# Nanobody Mutations Against a Gamma-Glutamylcyclotransferase AIG2-Like Domain-Containing Protein

The target is a gamma-glutamylcyclotransferase AIG2-like domain-containing protein.

Target sequence: MSKTIVAVYGTLLSGLHNHTLLEMHPDEVKFLGKGLADFYAIMYSAGGFPILSFVEPEYRPVVELYEVGEKTLKLLDQLEGYPGWYDRQERNFIGQTGEKIRAFIYFQNHAQDLDVVPLGDWRKYREGGNR

Starting nanobody binder, numbered sequentially: QVQLVESGGALVQPGGSLRLSCAASGFTSSNYVIRWYRQAPGKEREWVAGMFIGSNIKSYEDSVKGRFTISRDDARNTVYLQMNSLKPEDTAVYYCNVFDGANYWGQGTQVTVSS

Backbone model:
């Protein structure tokens, strides 16, 4: 079966509240490591979750990379409301050893008037007590 | 600690129905998935169905899709597996599993589909 790589940056990050969805089909998922976007975007805080936008980009998003199967991708699409609420695009990422990795990332370009998450790093933003 | 107790297993005729229950207690996290597995004699344990509690997202193994339905009663903190149109090949011990970063297993409930 074909495998897809997904970059996650918000509530699906390891240890955060949606992460276990990635393990619904545990034989379909492989953690590939932390990553950094090889592109610029902007991350907003919507309270308990971030929104990634390509409009007025500022930072390179900090992500985790997962190889997932088709069943798991369908569940992620359901969680994110793709295609209605969020869209997804395939983009380049840099892995922990400098390797280039193509992965899908979810985004929504309509967010406005929200706080910006510094450095595109949701985990660090949350650890700082920000919401 | 997390405790899982399955119930509802029984002997049933082909074409019949059963409802399995998984009563869960001791959760301190809202970040988890509940899965049903089954194991027939001499076979490896196989995944059957799962439910992500946070968003009520469900998934099924292909051979049970359309026949089995996973659901939850929030008031009783209990997850159900409704099994319809049962076949002899559904005979197995059914296990409830919770994954919250670690795996927790129940002791299982026997389902036997036989004339």
């Amino acid at each position: 079966m074909s495998k897809t790589i997904v970059a996650v940056y918000g509530t699906l990050l390891s240890g955060l509240h949606n992460h276990t969805l990635l393990e619904m089909h545990p034989d379909e998922v492989k953690f590939l490591g932390k990553g950094l976007a090889d592109f610029y975007a902007i991350m907003y805080s919507a309270g308990g979750f971030p929104i990634l936008s390509f409009v007025e980009p500022e930072y390179r998003p900090v992500v985790e990379l997962y190889e997932v199967g088709e069943k798991t991708l369908k569940l992620l699409d359901q969680l994110e409301g793709y295609p209605g609420w969020y869209d997804r695009q395939e983009r380049n990422f840099i892995g922990q050893t400098g390797e280039k990795i193509r992965a899908f990332i979810y985004f929504q370009n309509h967010a406005q008037d929200l706080d910006v998450v510094p450095l595109g790093d949701w985990r660090k933003y949350r650890e700082g007590g920000n919401r | 600690q997390v405790q899982l107790v399955e119930s509802g297993g029984a002997l049933v005729q082909p074409g019949g129905s059963l409802r399995l229950s998984c009563a869960a207690s001791g959760f301190t996290s809202s970040n988890y998935v509940i899965r049903w597995y089954r194991q027939a004699p001499g076979k490896e344990r196989e995944w059957v169905a799962g439910m992500f509690i946070g968003s009520n997202i469900k998934s099924y193994e292909d051979s049970v899709k359309g026949r089995f339905t996973i659901s939850r009663d929030d008031a009783r903190n209990t997850v159900y597996l409704q099994m319809n149109s049962l076949k002899p090949e559904d005979t197995a011990v059914y296990y409830c599993n919770v994954f919250d970063g670690a795996n927790y297993w129940g002791q299982g409930t026997q389902v036997t589909v036989s004339s």

Every structure and change in binding here comes from prediction rather than measurement.

## Round 1

Problem: With Val33 to Thr and Gly54 to Tyr, would the binder hold the target more firmly?

Solution: No, far less firmly, the prediction says. In the starting binder, Val33 of CDR1 rests against target Met24, while Gly54 of CDR2 makes no lasting contact. The variant finds no reliable pose, and this round alone cannot say which mutation is responsible.

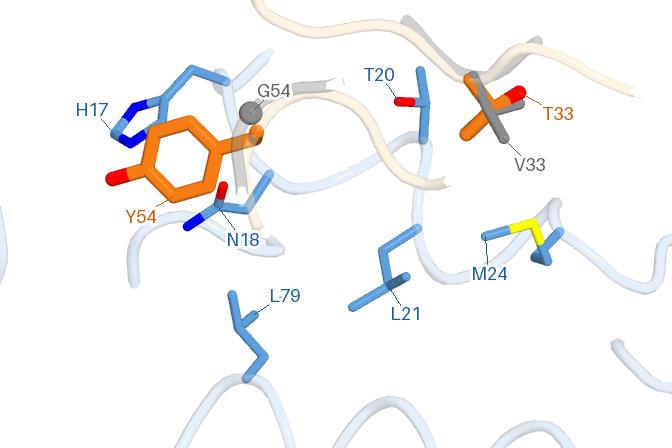
Val33 to Thr and Gly54 to Tyr, overlaid on the earlier pose near target His17, Thr20 and Met24, with old side chains gray, new ones orange and target residues blue. These views use one predicted model apiece and draw its polar contacts as dashes; the discussion ignores those that don't recur across predictions.

## Round 2

Problem: Would Val33 to Thr with Phe52 to Asn make binding worse or better?

Solution: Better, as modelled, and both mutations enter the running best. Thr33 keeps valine's contact with target Met24 and adds hydrogen bonds to the backbone and side chain of target Thr20. In CDR2, Phe52 lay against target Asn18 and Leu21; Asn52 keeps Leu21 and also bonds to Thr20. Small polar groups seem to suit this helical threonine, though the credit cannot be divided here.

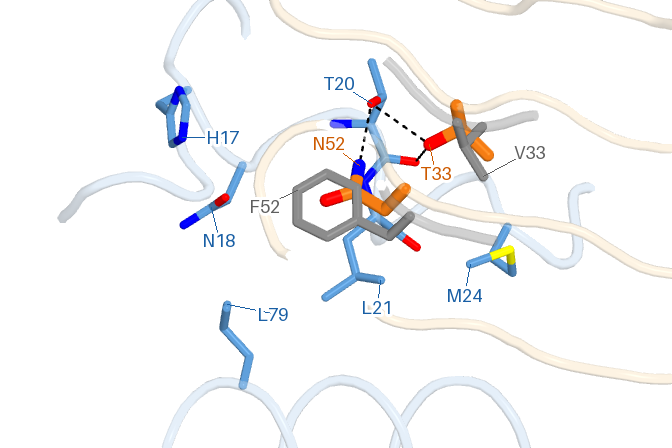
Val33 to Thr and Phe52 to Asn beside target Asn18, Thr20, Leu21 and Met24.

## Round 3

Problem: Might Gly54 to Ala with Ser55 to Val be expected to weaken binding?

Solution: Yes, much poorer binding is expected. In the running best, the Gly54 backbone hydrogen-bonds to target His17, and Ser55 only brushes target Asn18, Leu21 and Leu79. No dependable pose emerges for the variant. Either larger side chain could crowd this stretch of CDR2.

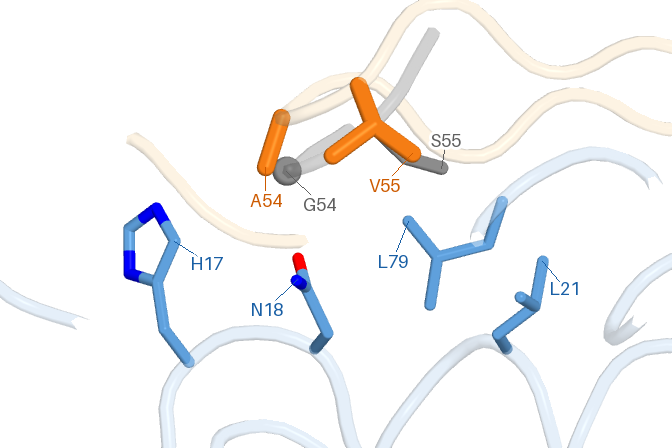
Gly54 to Ala and Ser55 to Val near target His17, Asn18, Leu21 and Leu79.

## Round 4

Problem: With Gly54 to Tyr alone, would the binder grip more firmly?

Solution: No, its predicted grip is far weaker. The backbone bond to target His17 gives way to an uncertain pose. Every variant replacing Gly54 has fared badly, suggesting that the loop needs glycine's small size or its unusual backbone freedom.

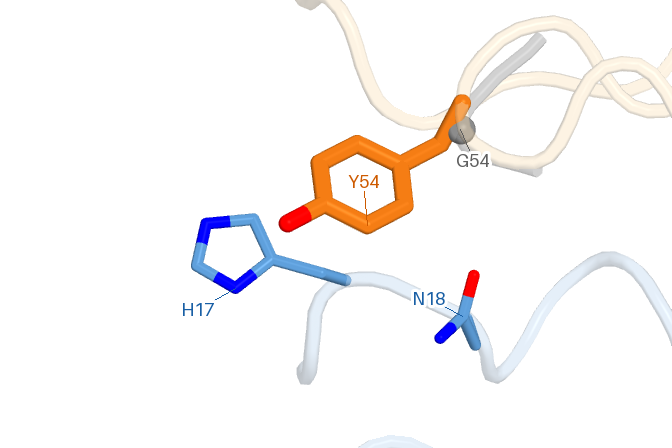
Gly54 to Tyr beside target His17 and Asn18.

## Round 5

Problem: Would Phe99 to Tyr make binding worse or better?

Solution: Better, by prediction, so Tyr99 joins the running best. Phe99, in CDR3, lay against target Thr20 and Glu23; tyrosine retains only Glu23. Its hydroxyl may suit the polar surroundings of a glutamate, but no new hydrogen bond appears, and the contacts do not explain the gain.

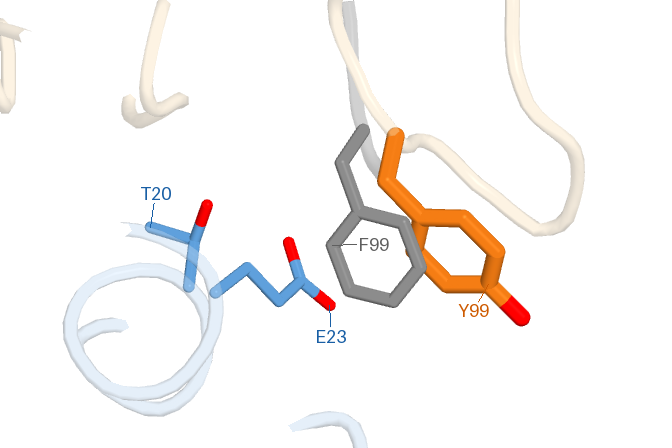
Phe99 to Tyr beside target Thr20 and Glu23.

## Round 6

Problem: Might the Lys58 to Thr variant be expected to bind more poorly?

Solution: No, binding should be similar, and the running best keeps Lys58. Either residue at this CDR2 position merely grazes target Met24 and Leu75. Elsewhere, gains such as a salt bridge from binder Glu61 to target Lys71 may offset losses such as the bond from binder Asn31 to target Asn18.

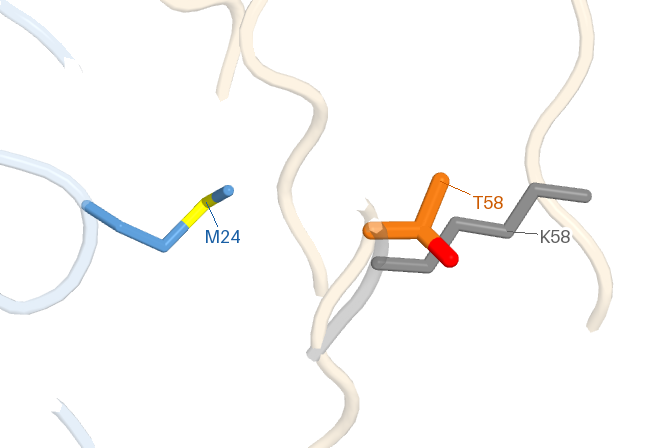
Lys58 to Thr near target Met24.

## Round 7

Problem: With Asn31 to Asp, would the binder hold on more firmly?

Solution: No, the modelled hold is much weaker. Asn31, in CDR1, hydrogen-bonds to target Asn18 and the His17 backbone. Aspartate still touches His17 and bonds to target Thr20, but loses both original bonds. Binder Thr33 and Trp47 each lose a bond too. The likely reason is that asparagine's amide can donate hydrogen bonds, whereas aspartate's charged carboxylate only accepts them.

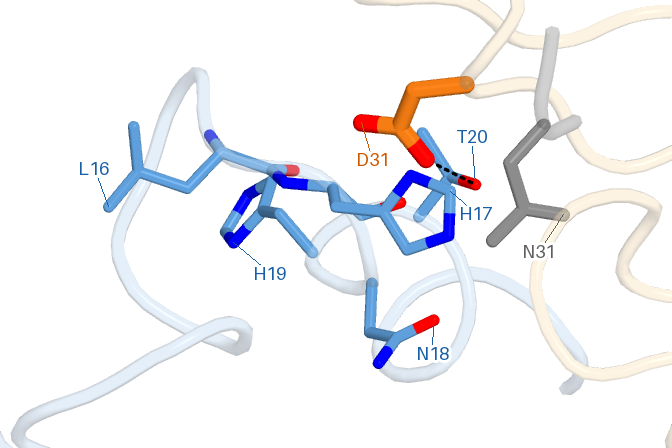
Asn31 to Asp beside target His17, Asn18 and Thr20.

## Round 8

Problem: Would Thr33 to Val make binding worse or better?

Solution: Worse, according to the prediction, so Thr33 stays. Valine sits against target Thr20, Glu23 and Met24, but threonine's hydrogen bonds to Thr20 vanish, as do binder Asn31's bonds to target His17 and Asn18. Because the two side chains are nearly the same shape, this reversal points to the hydroxyl as the useful feature.

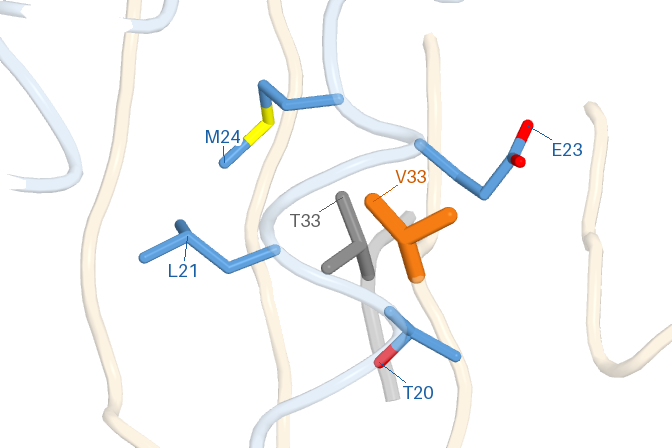
Thr33 to Val beside target Thr20, Glu23 and Met24.

## Round 9

Problem: Might the Arg35 to Lys variant be expected to bind more poorly?

Solution: No, it should bind better, and Lys35 enters the running best. Both residues at this CDR1 position hydrogen-bond to the backbone of target Glu23 and touch target Met24, but lysine also nestles against Glu23. Its slimmer tip may fit the helix end more closely while preserving the positive charge.

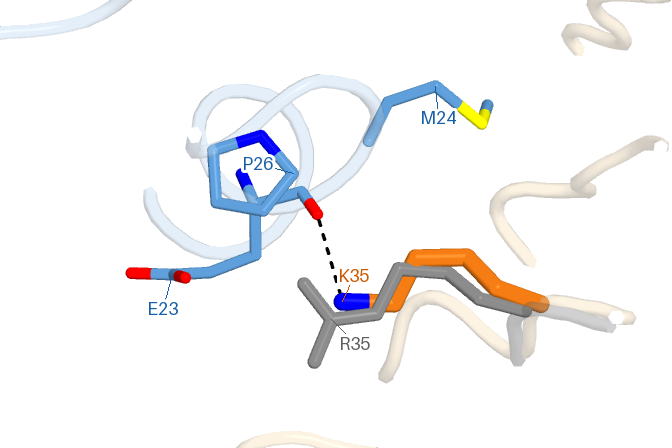
Arg35 to Lys beside target Glu23, Met24 and Pro26.

## Round 10

Problem: With Asn31 to Gly, would the binder cling more tightly?

Solution: No, it is predicted to cling far less tightly. Asn31 lies against target His17 and Thr20 and bonds to Asn18 and the His17 backbone. Glycine scarcely reaches His17 or Thr20 and makes neither bond. Together with the aspartate result, this suggests that the amide itself matters.

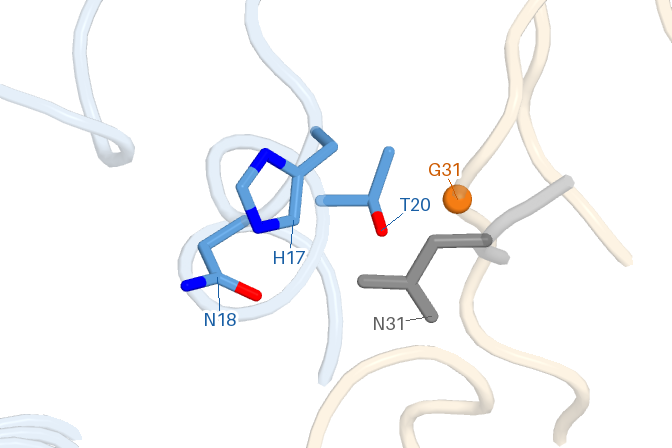
Asn31 to Gly beside target His17, Asn18 and Thr20.

## Round 11

Problem: Would Ser59 to Arg make binding worse or better?

Solution: Far worse, as computed. Ser59, in CDR2, touches target Met24 and hydrogen-bonds to target His25. With arginine, the binder cannot be placed with confidence. The long side chain may lack room, and its charge may be unwelcome near target Lys71 and Lys74.

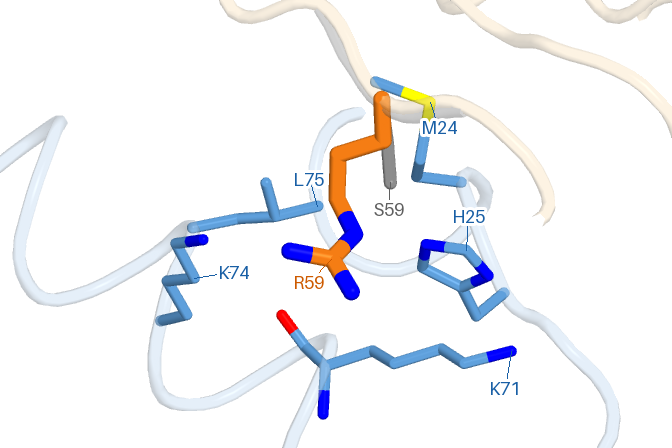
Ser59 to Arg, overlaid on the earlier pose near target Met24, His25, Lys71 and Lys74.

## Round 12

Problem: Might the Ser59 to Thr variant be expected to bind more poorly?

Solution: Yes, far poorer binding is expected. Threonine retains a hydroxyl that could, in principle, bond to target His25, yet no trustworthy pose results. If one extra methyl group is too much, tight space is a better shared explanation for rounds 11 and 12 than charge.

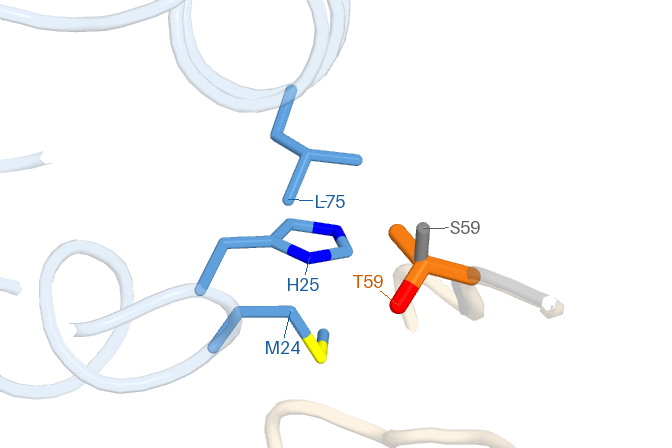
Ser59 to Thr, overlaid on the earlier pose near target Met24, His25 and Leu75.

## Round 13

Problem: With Tyr99 to Ser, would the binder hold on more firmly?

Solution: No, a much looser hold is predicted. Serine keeps tyrosine's contact with target Glu23 and even hydrogen-bonds to it, as does the backbone of binder Gly101. However, binder Asn31 loses its bonds to target His17 and Asn18, and Thr33 loses one to target Thr20. An aromatic ring here may steady the whole interface in a way that new hydrogen bonds cannot.

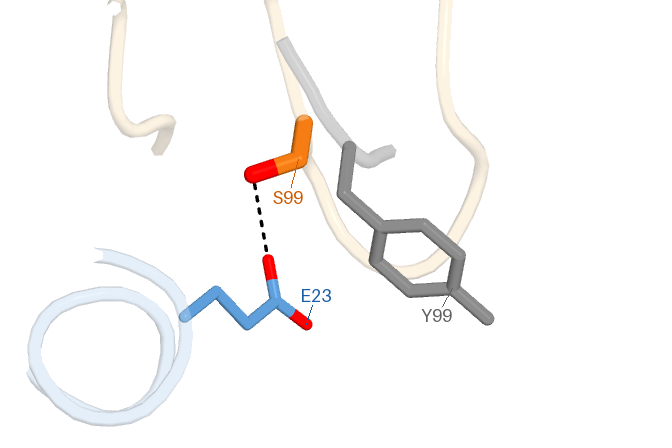
Tyr99 to Ser beside target Glu23.

## Round 14

Problem: Would Ile57 to Met with Ser59 to Leu make binding worse or better?

Solution: Much worse, the prediction says. Ile57, in CDR2, fits against a largely hydrophobic helical patch of target Leu21, Leu75, Gln78 and Leu79, while Ser59 bonds to target His25. The variant has no convincing pose. Leucine cannot make serine's side-chain bond and adds bulk at a sensitive position, so methionine's own effect remains unknown.

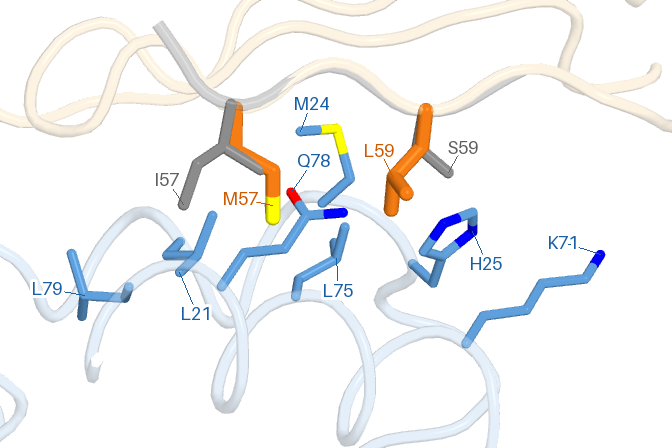
Ile57 to Met and Ser59 to Leu, overlaid on the earlier pose near target Leu21, His25, Leu75 and Leu79.

## Round 15

Problem: Might the Ile57 to Phe variant be expected to bind more poorly?

Solution: Yes, it should bind far more poorly. Isoleucine's fit against the target's leucine patch is replaced by an unresolved pose. Phenylalanine is also hydrophobic, so shape probably matters: a broad, rigid ring may not fit where a compact, branched chain does.

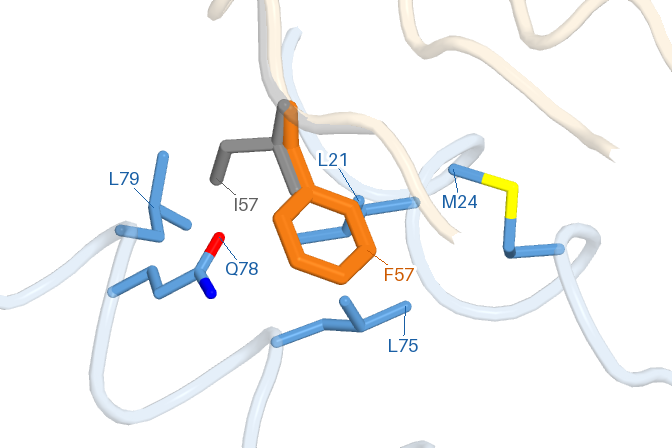
Ile57 to Phe, overlaid on the earlier pose near target Leu21, Leu75, Gln78 and Leu79.

## Round 16

Problem: With Asn31 to Asp and Met51 to Val, would the binder grip more firmly?

Solution: No, the computed grip is far weaker, with no reliable pose. Asn31 had bonded to target His17 and Asn18, whereas Met51, in CDR2, only skimmed target Met24. Aspartate alone was already costly in round 7; valine does not rescue it, and its separate effect is unknown.

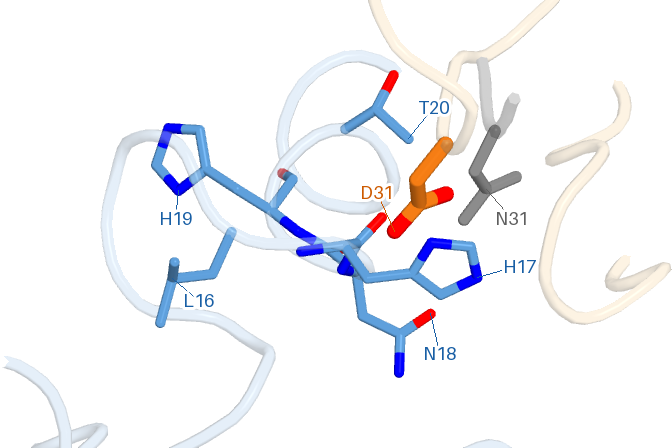
Asn31 to Asp, overlaid on the earlier pose near target His17, Asn18 and Thr20.

## What the Target Wants

The best design overall comes from round 9 and carries Val33 to Thr, Arg35 to Lys, Phe52 to Asn and Phe99 to Tyr. It is predicted to bind far better than the starting nanobody, with a confidently modelled interface.

Final sequence: QVQLVESGGALVQPGGSLRLSCAASGFTSSNYTIKWYRQAPGKEREWVAGMNIGSNIKSYEDSVKGRFTISRDDARNTVYLQMNSLKPEDTAVYYCNVYDGANYWGQGTQVTVSS

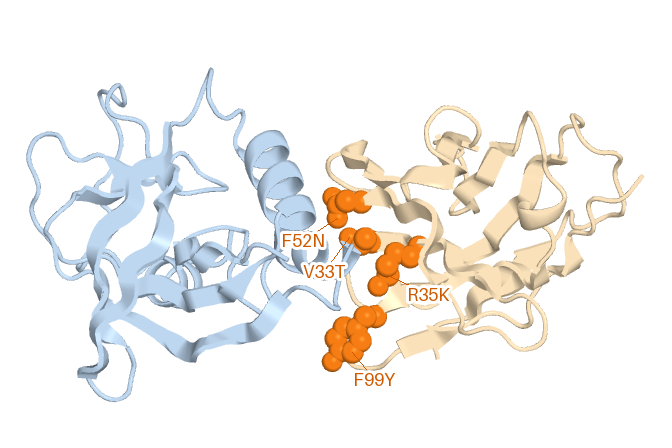
The final complex, with the target pale blue, the binder pale orange and side chains that differ from the start as orange spheres.

Along the target stretch from His17 to His25, the predictions favor precisely placed hydrogen bonds: binder Asn31's amide for His17 and Asn18, Thr33's hydroxyl for Thr20, Lys35's amine for the Glu23 backbone, and Ser59's small hydroxyl for His25. Framework Trp47, never varied, bonds to the target's Met24 backbone and rests against Met24 and His25.

For packing, they favor the binder's branched Ile57 on the target's leucine patch and an aromatic ring at binder position 99, preferably tyrosine, against target Glu23. Binder Asn52 touches target Leu21, though its benefit was never isolated, and position 58 tolerates lysine or threonine.

The predictions argue against replacing the binder's Gly54, enlarging Ser59, putting a ring at 57, shrinking Tyr99 to serine, or giving up the amide at 31 or the hydroxyl at 33.